The starting design was an antibody Fv modelled against a plant inositol-phosphate phosphatase, sitting on a patch made mostly of loops, with the light chain providing most of the contact. Every structure and outcome here was computed, and none has been tested in the lab.

Target sequence: MHLFTGVHGKGAFLNGKPIKVSSQSELVKSLLATEVGTKRDKSTVDATTNRINSLLFKVRSLRMTGSCALNLCGIACGRIDLFYLTGYGGPWDVAGGAVIVKEARGIIYDPSGKDFDITSQRVAASNPLLKEAFVEVLQQSE

Starting design: VH: EVKLLESGPGLVQPSQTLSLTCTVSGFSLTKYTISWVRQPPGKGLEWIAAISPKGDKEYNSALKSRLSINRDTSKSQVFLKMNSLQTEDTAIYFCTRTKENGGFTYWGPGTMVTVSS VL: DIQMTQSPPSLSASLGDKVTITCQASQDVFLFLAWYQQKPGKAPRQLIRYARLRSLGTPSRFSGSGSGRDFSFSISNVASEDIASYYCLQSDSLSTFGAGTKLEIK

The predicted pose of the binder on its target:
């Protein structure tokens, strides 16, 4: 059983043991999680595939679990290094995971590098070392 | 442009209360933590207090009983009070800004406080 | 509270040397360590944040490394303008400076 917990000011835990984000500093060695969504109109598919194509040249590999919450927990425990998603359903998809990432000493931000806005349906997460490089690649692929 | 500027009384007597103000510009106090750091003449740096974007307060444990930090976000000001001053509290007092545990990236020029009879 | 043990307390170098300053934390602070340069009469200037990232305007001859409890800061090709005091700071739990290192040029 895998139980991720995080309480403001108390840290992040997996089954009661403390966890933290990775210390990876190089984009080309980083594991990236994202999702492709379920929309299949041409413009959405083209945008998604263009972004994935650009990222494949910049990161070590991609992961897709199908869950925003699981990907944020993966960031928090260091299983993955980078996460982004656009078009999540609502604040409920990210709220718990965002707290857990922050308590695991990670950061949550908009893919543009601006402050995270839970209502924007846009999220990115990583350790602090990777943020600038990740945001640069994300903005170039848009 | 990000700026922080400290202001205070300069000279104070022992047992009095120190009141310092940090006036900031170029950013919102609701987005960044402000800390106070002091440096006695010829000595090292000592962090003393902080106030977070949400208004949570932290104090150096050795000084906590004498310290109070507050802010007025509408005036872009952070206030530090220190009671029961001693001559050992003579120092340059700086205010600083941080975000996301990145340390103190922006500093004011500091204000000298001398505690003397 | 987290204690930071910085060494050496003073350092004398020749121009062009490489020098290294260390900080050890009393507990794991992850990457939340920064390095500062302070010249007399001036506010400190952050050179390195998150243990390893140069802050804006930091020359490439300054570098940082480490994580957890053990951290190093190096100046390659020491120049006369590097005469200063250097401090580490942990910012994981509250904030704690190291005691400082004075760098002099012989």
């Amino acid at each position: 059983m895998h139980l991720f917990t995080g309480v403001h000011g108390k840290g992040a835990f997996l089954n009661g043991k403390p966890i933290k984000v990775s210390s990876q500093s190089e984009l080309v060695k980083s594991l990236l999680a994202t999702e492709v969504g379920t929309k299949r109109d041409k413009s959405t598919v083209d945008a998604t595939t263009n972004r994935i194509n650009s990222l494949l040249f910049k990161v070590r590999s991609l992961r897709m679990t199908g869950s925003c919450a699981l990907n944020l927990c993966g960031i928090a425990c260091g299983r993955i290094d980078l996460f982004y998603l656009t078009g999540y359903g609502g604040p409920w998809d990210v709220a718990g995971g965002a707290v857990i990432v922050k308590e695991a000493r990670g950061i949550i931000y908009d893919p543009s590098g601006k402050d995270f806005d839970i209502t924007s349906q846009r999220v990115a997460a990583s350790n602090p070392l990777l943020k600038e490089a990740f945001v640069e690649v994300l903005q170039q692929s848009e | 442009e990000v700026k922080l500027l400290e202001s205070g009384p300069g000279l104070v007597q022992p047992s009095q209360t120190l009141s310092l103000t940090c006036t900031v510009s170029g950013f919102s106090l609701t987005k960044y933590t402000i800390s106070w750091v002091r440096q006695p003449p010829g000595k090292g740096l000592e962090w003393i207090a902080a106030i977070s974007p949400k208004g949570d307060k932290e104090y150096n444990s050795a000084l906590k009983s004498r310290l109070s930090i507050n802010r007025d976000t509408s005036k872009s000001q952070v206030f530090l009070k220190m009671n029961s001053l001693q001559t050992e509290d003579t120092a340059i007092y700086f205010c600083t800004r941080t975000k996301e545990n990145g340390g103190f990236t922006y500093w004011g020029p500091g204000t000298m406080v001398t505690v003397s009879s | 509270d987290i204690q930071m043990t910085q060494s050496p307390p003073s350092l004398s170098a020749s121009l062009g040397d490489k020098v290294t300053i260390t900080c050890q934390a009393s507990q794991d602070v992850f990457l939340f360590l920064a390095w500062y340069q302070q010249k007399p009469g001036k506010a400190p200037r952050q050179l390195i944040r998150y243990a390893r990232l140069r802050s804006l305007g930091t020359p490439s001859r300054f570098s940082g490394s480490g994580s957890g409890r053990d951290f190093s800061f190096s100046i390659s090709n020491v120049a006369s303008e590097d005469i200063a005091s250097y401090y580490c700071l942990q910012s994981d739990s509250l904030s704690t400076f190291g005691a400082g290192t004075k760098l002099e040029i012989k």

Residues are numbered sequentially along each chain, without an antibody numbering scheme. Light-chain Phe30 lay against target Lys20, Val21 and Arg105, and that arginine also met light-chain Phe32 and Asp92. Light-chain Tyr50 rested on target Pro128, while light-chain Leu31, Arg52 and Leu53 gathered around target Leu129. Light-chain Asp28 and Arg49 formed salt bridges with target Lys20 and Glu132, respectively. Heavy-chain Lys31 and Lys99 paired with target Asp115, and heavy-chain Glu100 leaned on target Ile107.

## Variant 1: heavy-chain Y32R and D56T

Together, heavy-chain Y32R and D56T were predicted to strengthen binding. In CDR-H1, Tyr32 had made no lasting contact, but Arg32 formed a salt bridge with target Asp115, which heavy-chain Lys31 gave up. Position 56 in CDR-H2 stayed off the target, and heavy-chain Lys99 ended up near target Lys131, a like charge.

Arginine suits a carboxylate partner and was the likelier contributor, though neither mutation was tried alone. This variant became the running best.

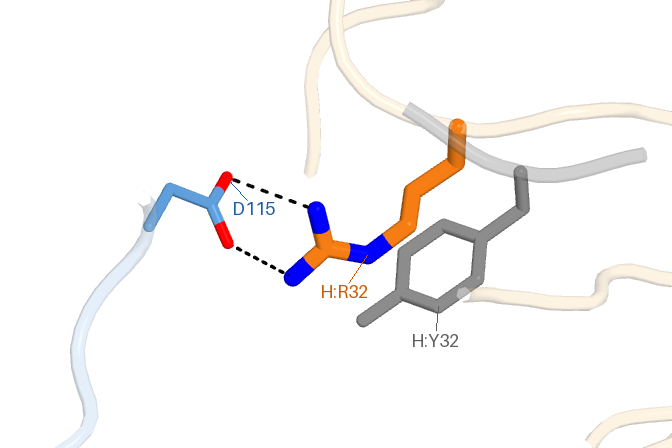
Heavy-chain Y32R beside target Asp115, with the old side chain in gray, the new one in orange and target residues in blue. Only one of the repeated predictions is pictured each time, with dashes for its possible hydrogen bonds; some don't hold up in repeat predictions, and the text doesn't count them.

## Variant 2: light-chain L31I, Y50V and R52I

Predicted affinity decreased sharply with light-chain L31I, Y50V and R52I. Leu31 in CDR-L1 and Arg52 in CDR-L2 had touched target Leu129, and Tyr50 had covered target Pro128. Afterwards, the antibody could not be placed reliably. All three replacements branch close to the backbone and may have fitted this hydrophobic patch poorly, but their effects could not be separated. They were dropped.

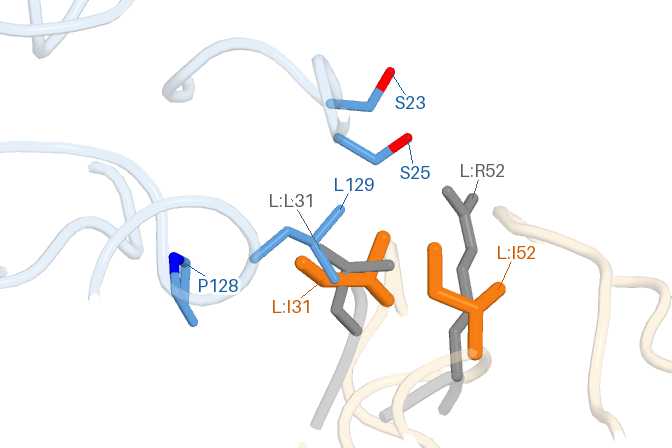
Light-chain R52I and L31I with target Ser23, Ser25, Pro128 and Leu129.

## Variant 3: light-chain L53W

Light-chain L53W made the modelled interaction much weaker. Leu53 in CDR-L2 had nestled against target Leu129, and with tryptophan there, no dependable binding arrangement emerged. Both side chains are hydrophobic, so the indole's size or shape was probably the difficulty. Leucine stayed.

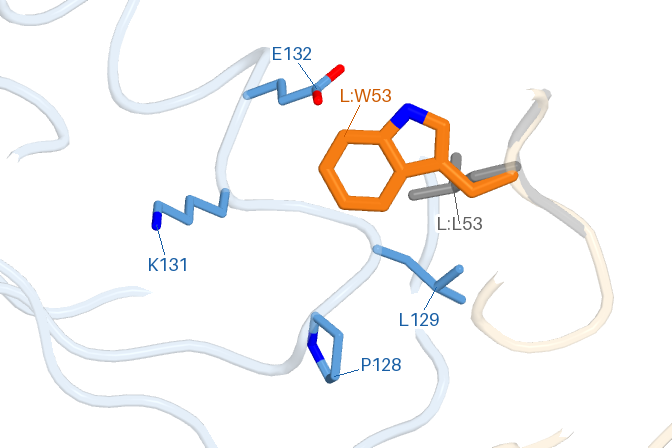
Light-chain L53W, laid onto the earlier design's pose, near target Pro128, Leu129, Lys131 and Glu132.

## Variant 4: light-chain F32L

Light-chain F32L, in CDR-L1, was predicted to weaken binding. Leucine still lay against target Arg105, as phenylalanine had. Elsewhere, heavy-chain Glu100 lost its contact with target Ile107, and heavy-chain Lys99 no longer sat close to target Lys131. Losing that packing, or the aromatic face beside the arginine, may have outweighed any relief from repulsion. The running best was unchanged.

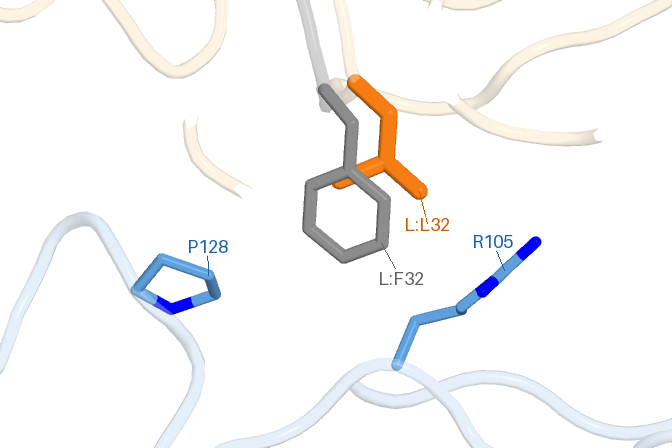
Light-chain F32L with target Arg105 and Pro128.

## Variant 5: heavy-chain R32K and light-chain Y50I

Pairing heavy-chain R32K with light-chain Y50I caused a large decrease in predicted affinity. The arginine had bridged to target Asp115 and the tyrosine had rested on target Pro128, but the new complex was too uncertain to read. Lysine keeps the charge without arginine's forked hydrogen-bonding group, and isoleucine lacks a flat ring. Either loss could have mattered, and neither mutation was kept.

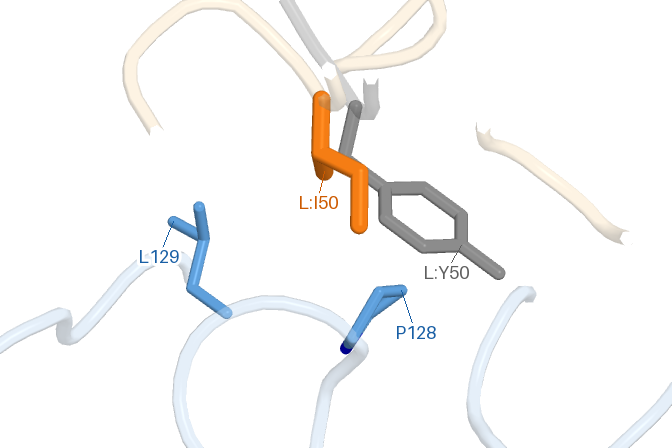
Light-chain Y50I with target Pro128 and Leu129.

## Variant 6: light-chain Y50F

With light-chain Y50F alone, the modelled interaction got far weaker. Tyrosine's contact with target Pro128 gave way to a complex with no trustworthy orientation. Phenylalanine lacks only the hydroxyl, which suggests that a ring alone was insufficient. The running best showed no hydrogen bond from that hydroxyl, so the contacts did not explain the drop. Tyrosine was retained.

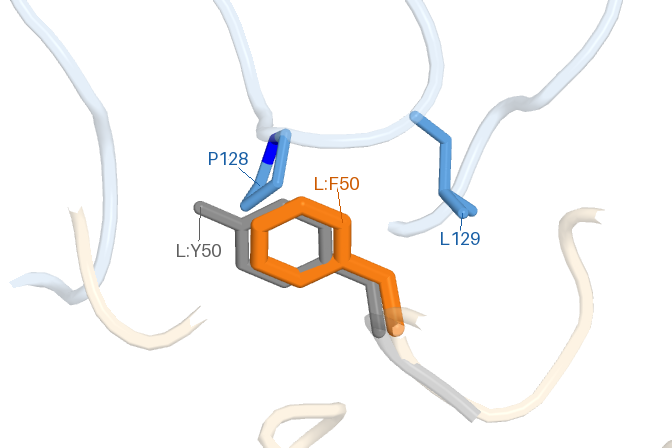
Light-chain Y50F beside target Pro128 and Leu129.

## Variant 7: light-chain L53F and D92G

Light-chain L53F and D92G were predicted to weaken binding greatly. Leu53 had touched target Leu129, and Asp92 in CDR-L3 had formed a salt bridge with target Arg105. The variant found no convincing placement and was set aside. Glycine cannot make that bridge and may loosen the loop, while an aromatic residue at position 53 echoed variant 3. Either could have been responsible.

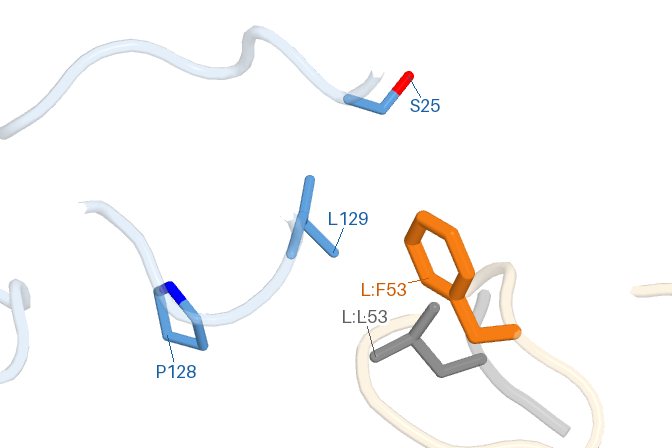
Light-chain L53F with target Ser25, Pro128 and Leu129.

## Variant 8: heavy-chain E100D

Heavy-chain E100D, in CDR-H3, increased predicted affinity. Glutamate had touched target Ile107 and formed a salt bridge with target Lys131. Aspartate, one carbon shorter, kept only the Ile107 contact, while heavy-chain Lys99 ceased to crowd target Lys131.

Unlike variant 4, this one separated the like charges while preserving the packing, which may have been worth more than the lost bridge. It became the running best.

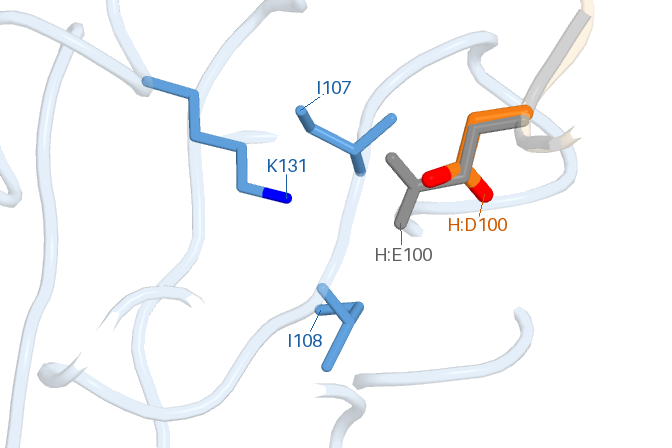
Heavy-chain E100D with target Ile107, Ile108 and Lys131.

## Variant 9: heavy-chain S52D and G102D, light-chain R52S

The modelled interaction got stronger with heavy-chain S52D and G102D plus light-chain R52S. Neither heavy-chain position, in CDR-H2 and CDR-H3 respectively, held a steady contact before or after. Light-chain Arg52 had pressed against target Leu129, which serine only grazed.

The direct contacts offered no explanation. Each mutation made the antibody more negative, however, which might suit a site bearing several basic residues. All three were carried forward.

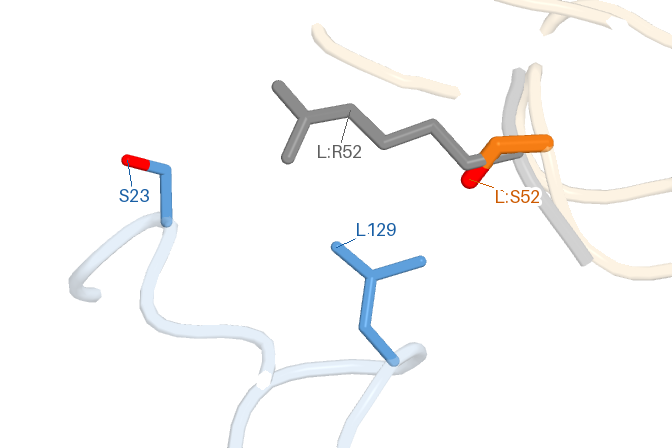
Light-chain R52S with target Ser23 and Leu129.

## Variant 10: light-chain L33V

Light-chain L33V left predicted affinity about the same. Neither leucine nor valine at this CDR-L1 position engaged the target, so the modest hydrophobic swap probably had little effect on the interface. The running best kept leucine.

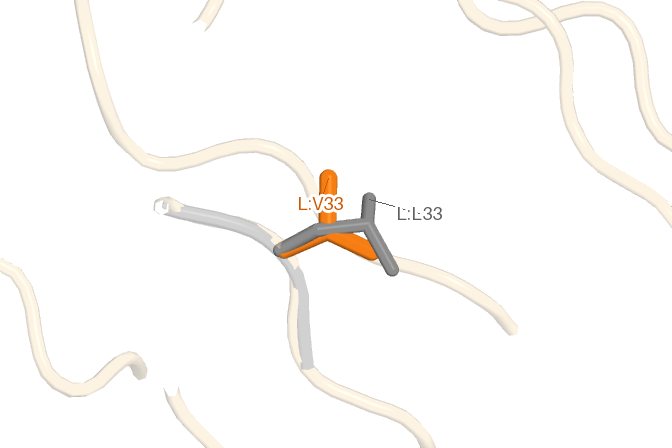
Light-chain L33V, with no target residue close enough to be drawn.

## Variant 11: heavy-chain K54V, T98S and T105Q, light-chain F32L

Heavy-chain K54V, T98S and T105Q, combined with light-chain F32L, were predicted to strengthen binding. In CDR-H2, Val54 brushed target His8, where lysine had made no stable contact. The two CDR-H3 positions stayed off the target, and light-chain Leu32 preserved the packing against target Arg105.

Their neighbours changed more: heavy-chain Asp52 and Thr56 gained hydrogen bonds to target His8, and light-chain Leu31 gained contact with target Ser23. These indirect gains may explain the result, though no single mutation could be credited. All four entered the running best, including F32L, which had been unfavorable alone in an earlier background.

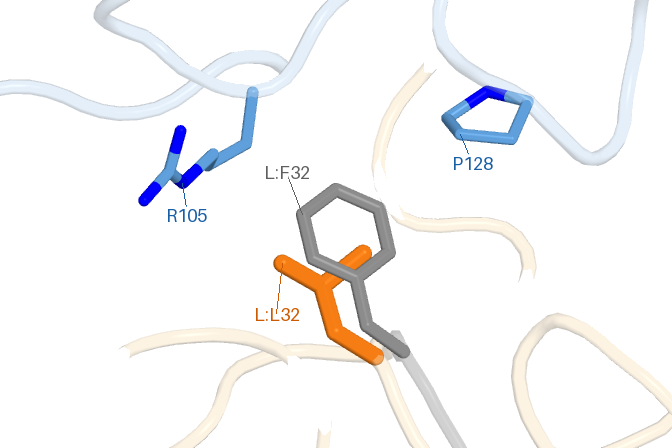
Light-chain F32L beside target Arg105 and Pro128.

## Variant 12: heavy-chain D52E

The modelled interaction was essentially unchanged by heavy-chain D52E. Glutamate made a hydrogen bond to target His8 just as aspartate had, suggesting that this position could accommodate a carboxylate at either length. Aspartate remained in the running best.

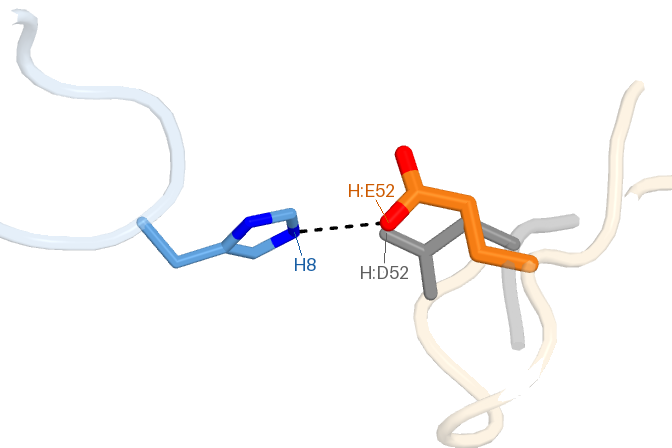
Heavy-chain D52E with target His8.

## Variant 13: heavy-chain D52N, T56F and D100Y, light-chain L31E

Predicted affinity fell steeply with heavy-chain D52N, T56F and D100Y and light-chain L31E. Heavy-chain Asp52 and Thr56 had hydrogen-bonded to target His8, heavy-chain Asp100 had touched target Ile107, and light-chain Leu31 had met target Ser23 and Leu129. No reliable pose remained.

Phenylalanine removed a hydroxyl, tyrosine added bulk, and glutamate put a charge beside a hydrophobic residue. Any of these might have contributed, and the whole set was discarded.

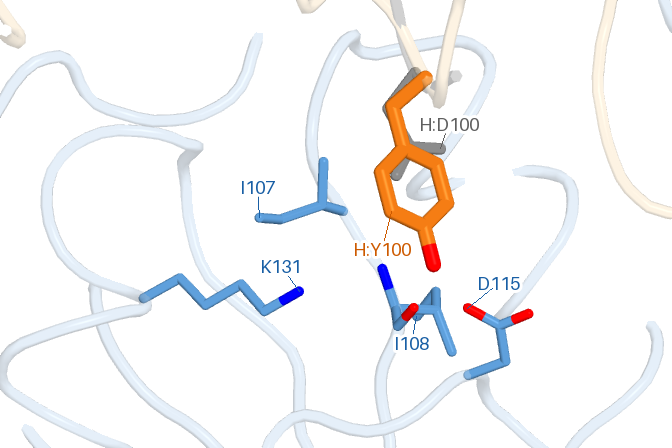
Heavy-chain D100Y, laid onto the earlier design's pose, with target Ile107, Ile108, Asp115 and Lys131.

## Variant 14: heavy-chain R32Q

Heavy-chain R32Q was predicted to weaken binding. Neutral glutamine lost the salt bridge to target Asp115 and found no steady partner. Contacts also vanished between heavy-chain Thr56 and target His8, heavy-chain Asp100 and target Ile107, and light-chain Leu31 and target Leu129.

Heavy-chain Asn101 and light-chain Tyr50 gained hydrogen bonds to the backbone of target Arg105, with Asn101 also packing there, but this apparently did not compensate. The widespread changes suggested that heavy-chain Arg32 helped set the antibody's orientation, and it stayed.

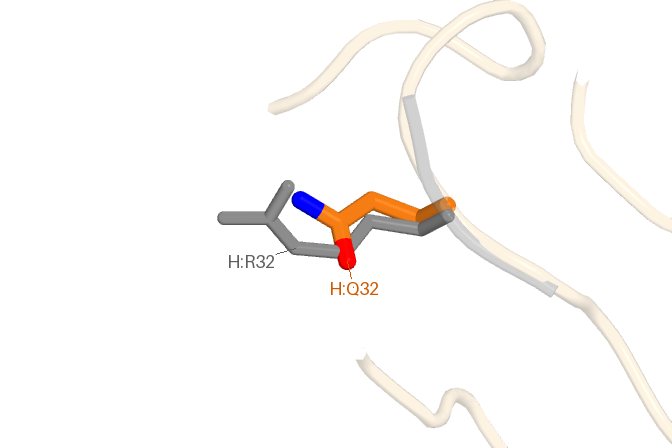
Heavy-chain R32Q, with the old binder laid onto the new pose and no target residue close enough to be drawn.

## The resulting design

Variant 11 was the overall best, with a confidently modelled interface and predicted binding far stronger than at the start. It carried heavy-chain Y32R, S52D, K54V, D56T, T98S, E100D, G102D and T105Q, plus light-chain F32L and R52S.

Final design: VH: EVKLLESGPGLVQPSQTLSLTCTVSGFSLTKRTISWVRQPPGKGLEWIAAIDPVGTKEYNSALKSRLSINRDTSKSQVFLKMNSLQTEDTAIYFCTRSKDNDGFQYWGPGTMVTVSS VL: DIQMTQSPPSLSASLGDKVTITCQASQDVFLLLAWYQQKPGKAPRQLIRYASLRSLGTPSRFSGSGSGRDFSFSISNVASEDIASYYCLQSDSLSTFGAGTKLEIK

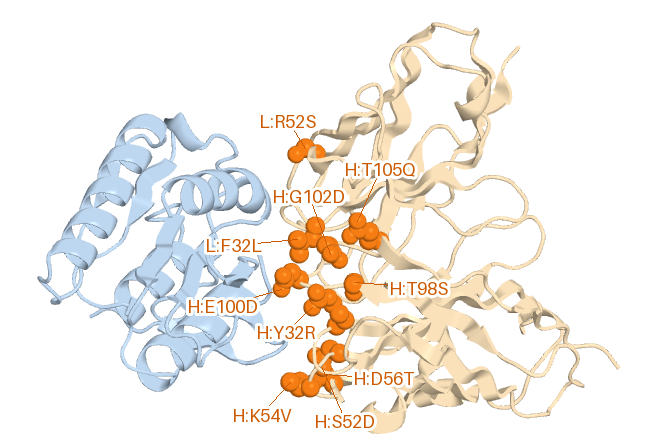
The whole final complex, with the target in pale blue, the binder in pale orange and side chains that differ from the start as orange spheres.

## What this target wants

On the heavy chain, the predictions favor arginine at 32 for target Asp115 and a short aspartate at 100 against target Ile107. They also favor hydrogen-bond partners for target His8, supplied here by threonine at 56 and either aspartate or glutamate at 52.

On the light chain, they favor tyrosine at 50 over target Pro128 and leucines at 31 and 53 around target Leu129. Target Arg105 was held by light-chain Phe30, Leu32 and Asp92 together with heavy-chain Asn101, a mix of hydrophobic packing, opposite charge and hydrogen bonding, although Phe30 and Asn101 were never varied.

The clearest things to avoid are swapping heavy-chain Arg32 for a neutral residue, removing the hydroxyl of light-chain Tyr50, and placing a bulky aromatic at light-chain 53. Glycine at light-chain 92, glutamate at light-chain 31 and aromatics at heavy-chain 56 or 100 also look risky, but they were only tried alongside other mutations.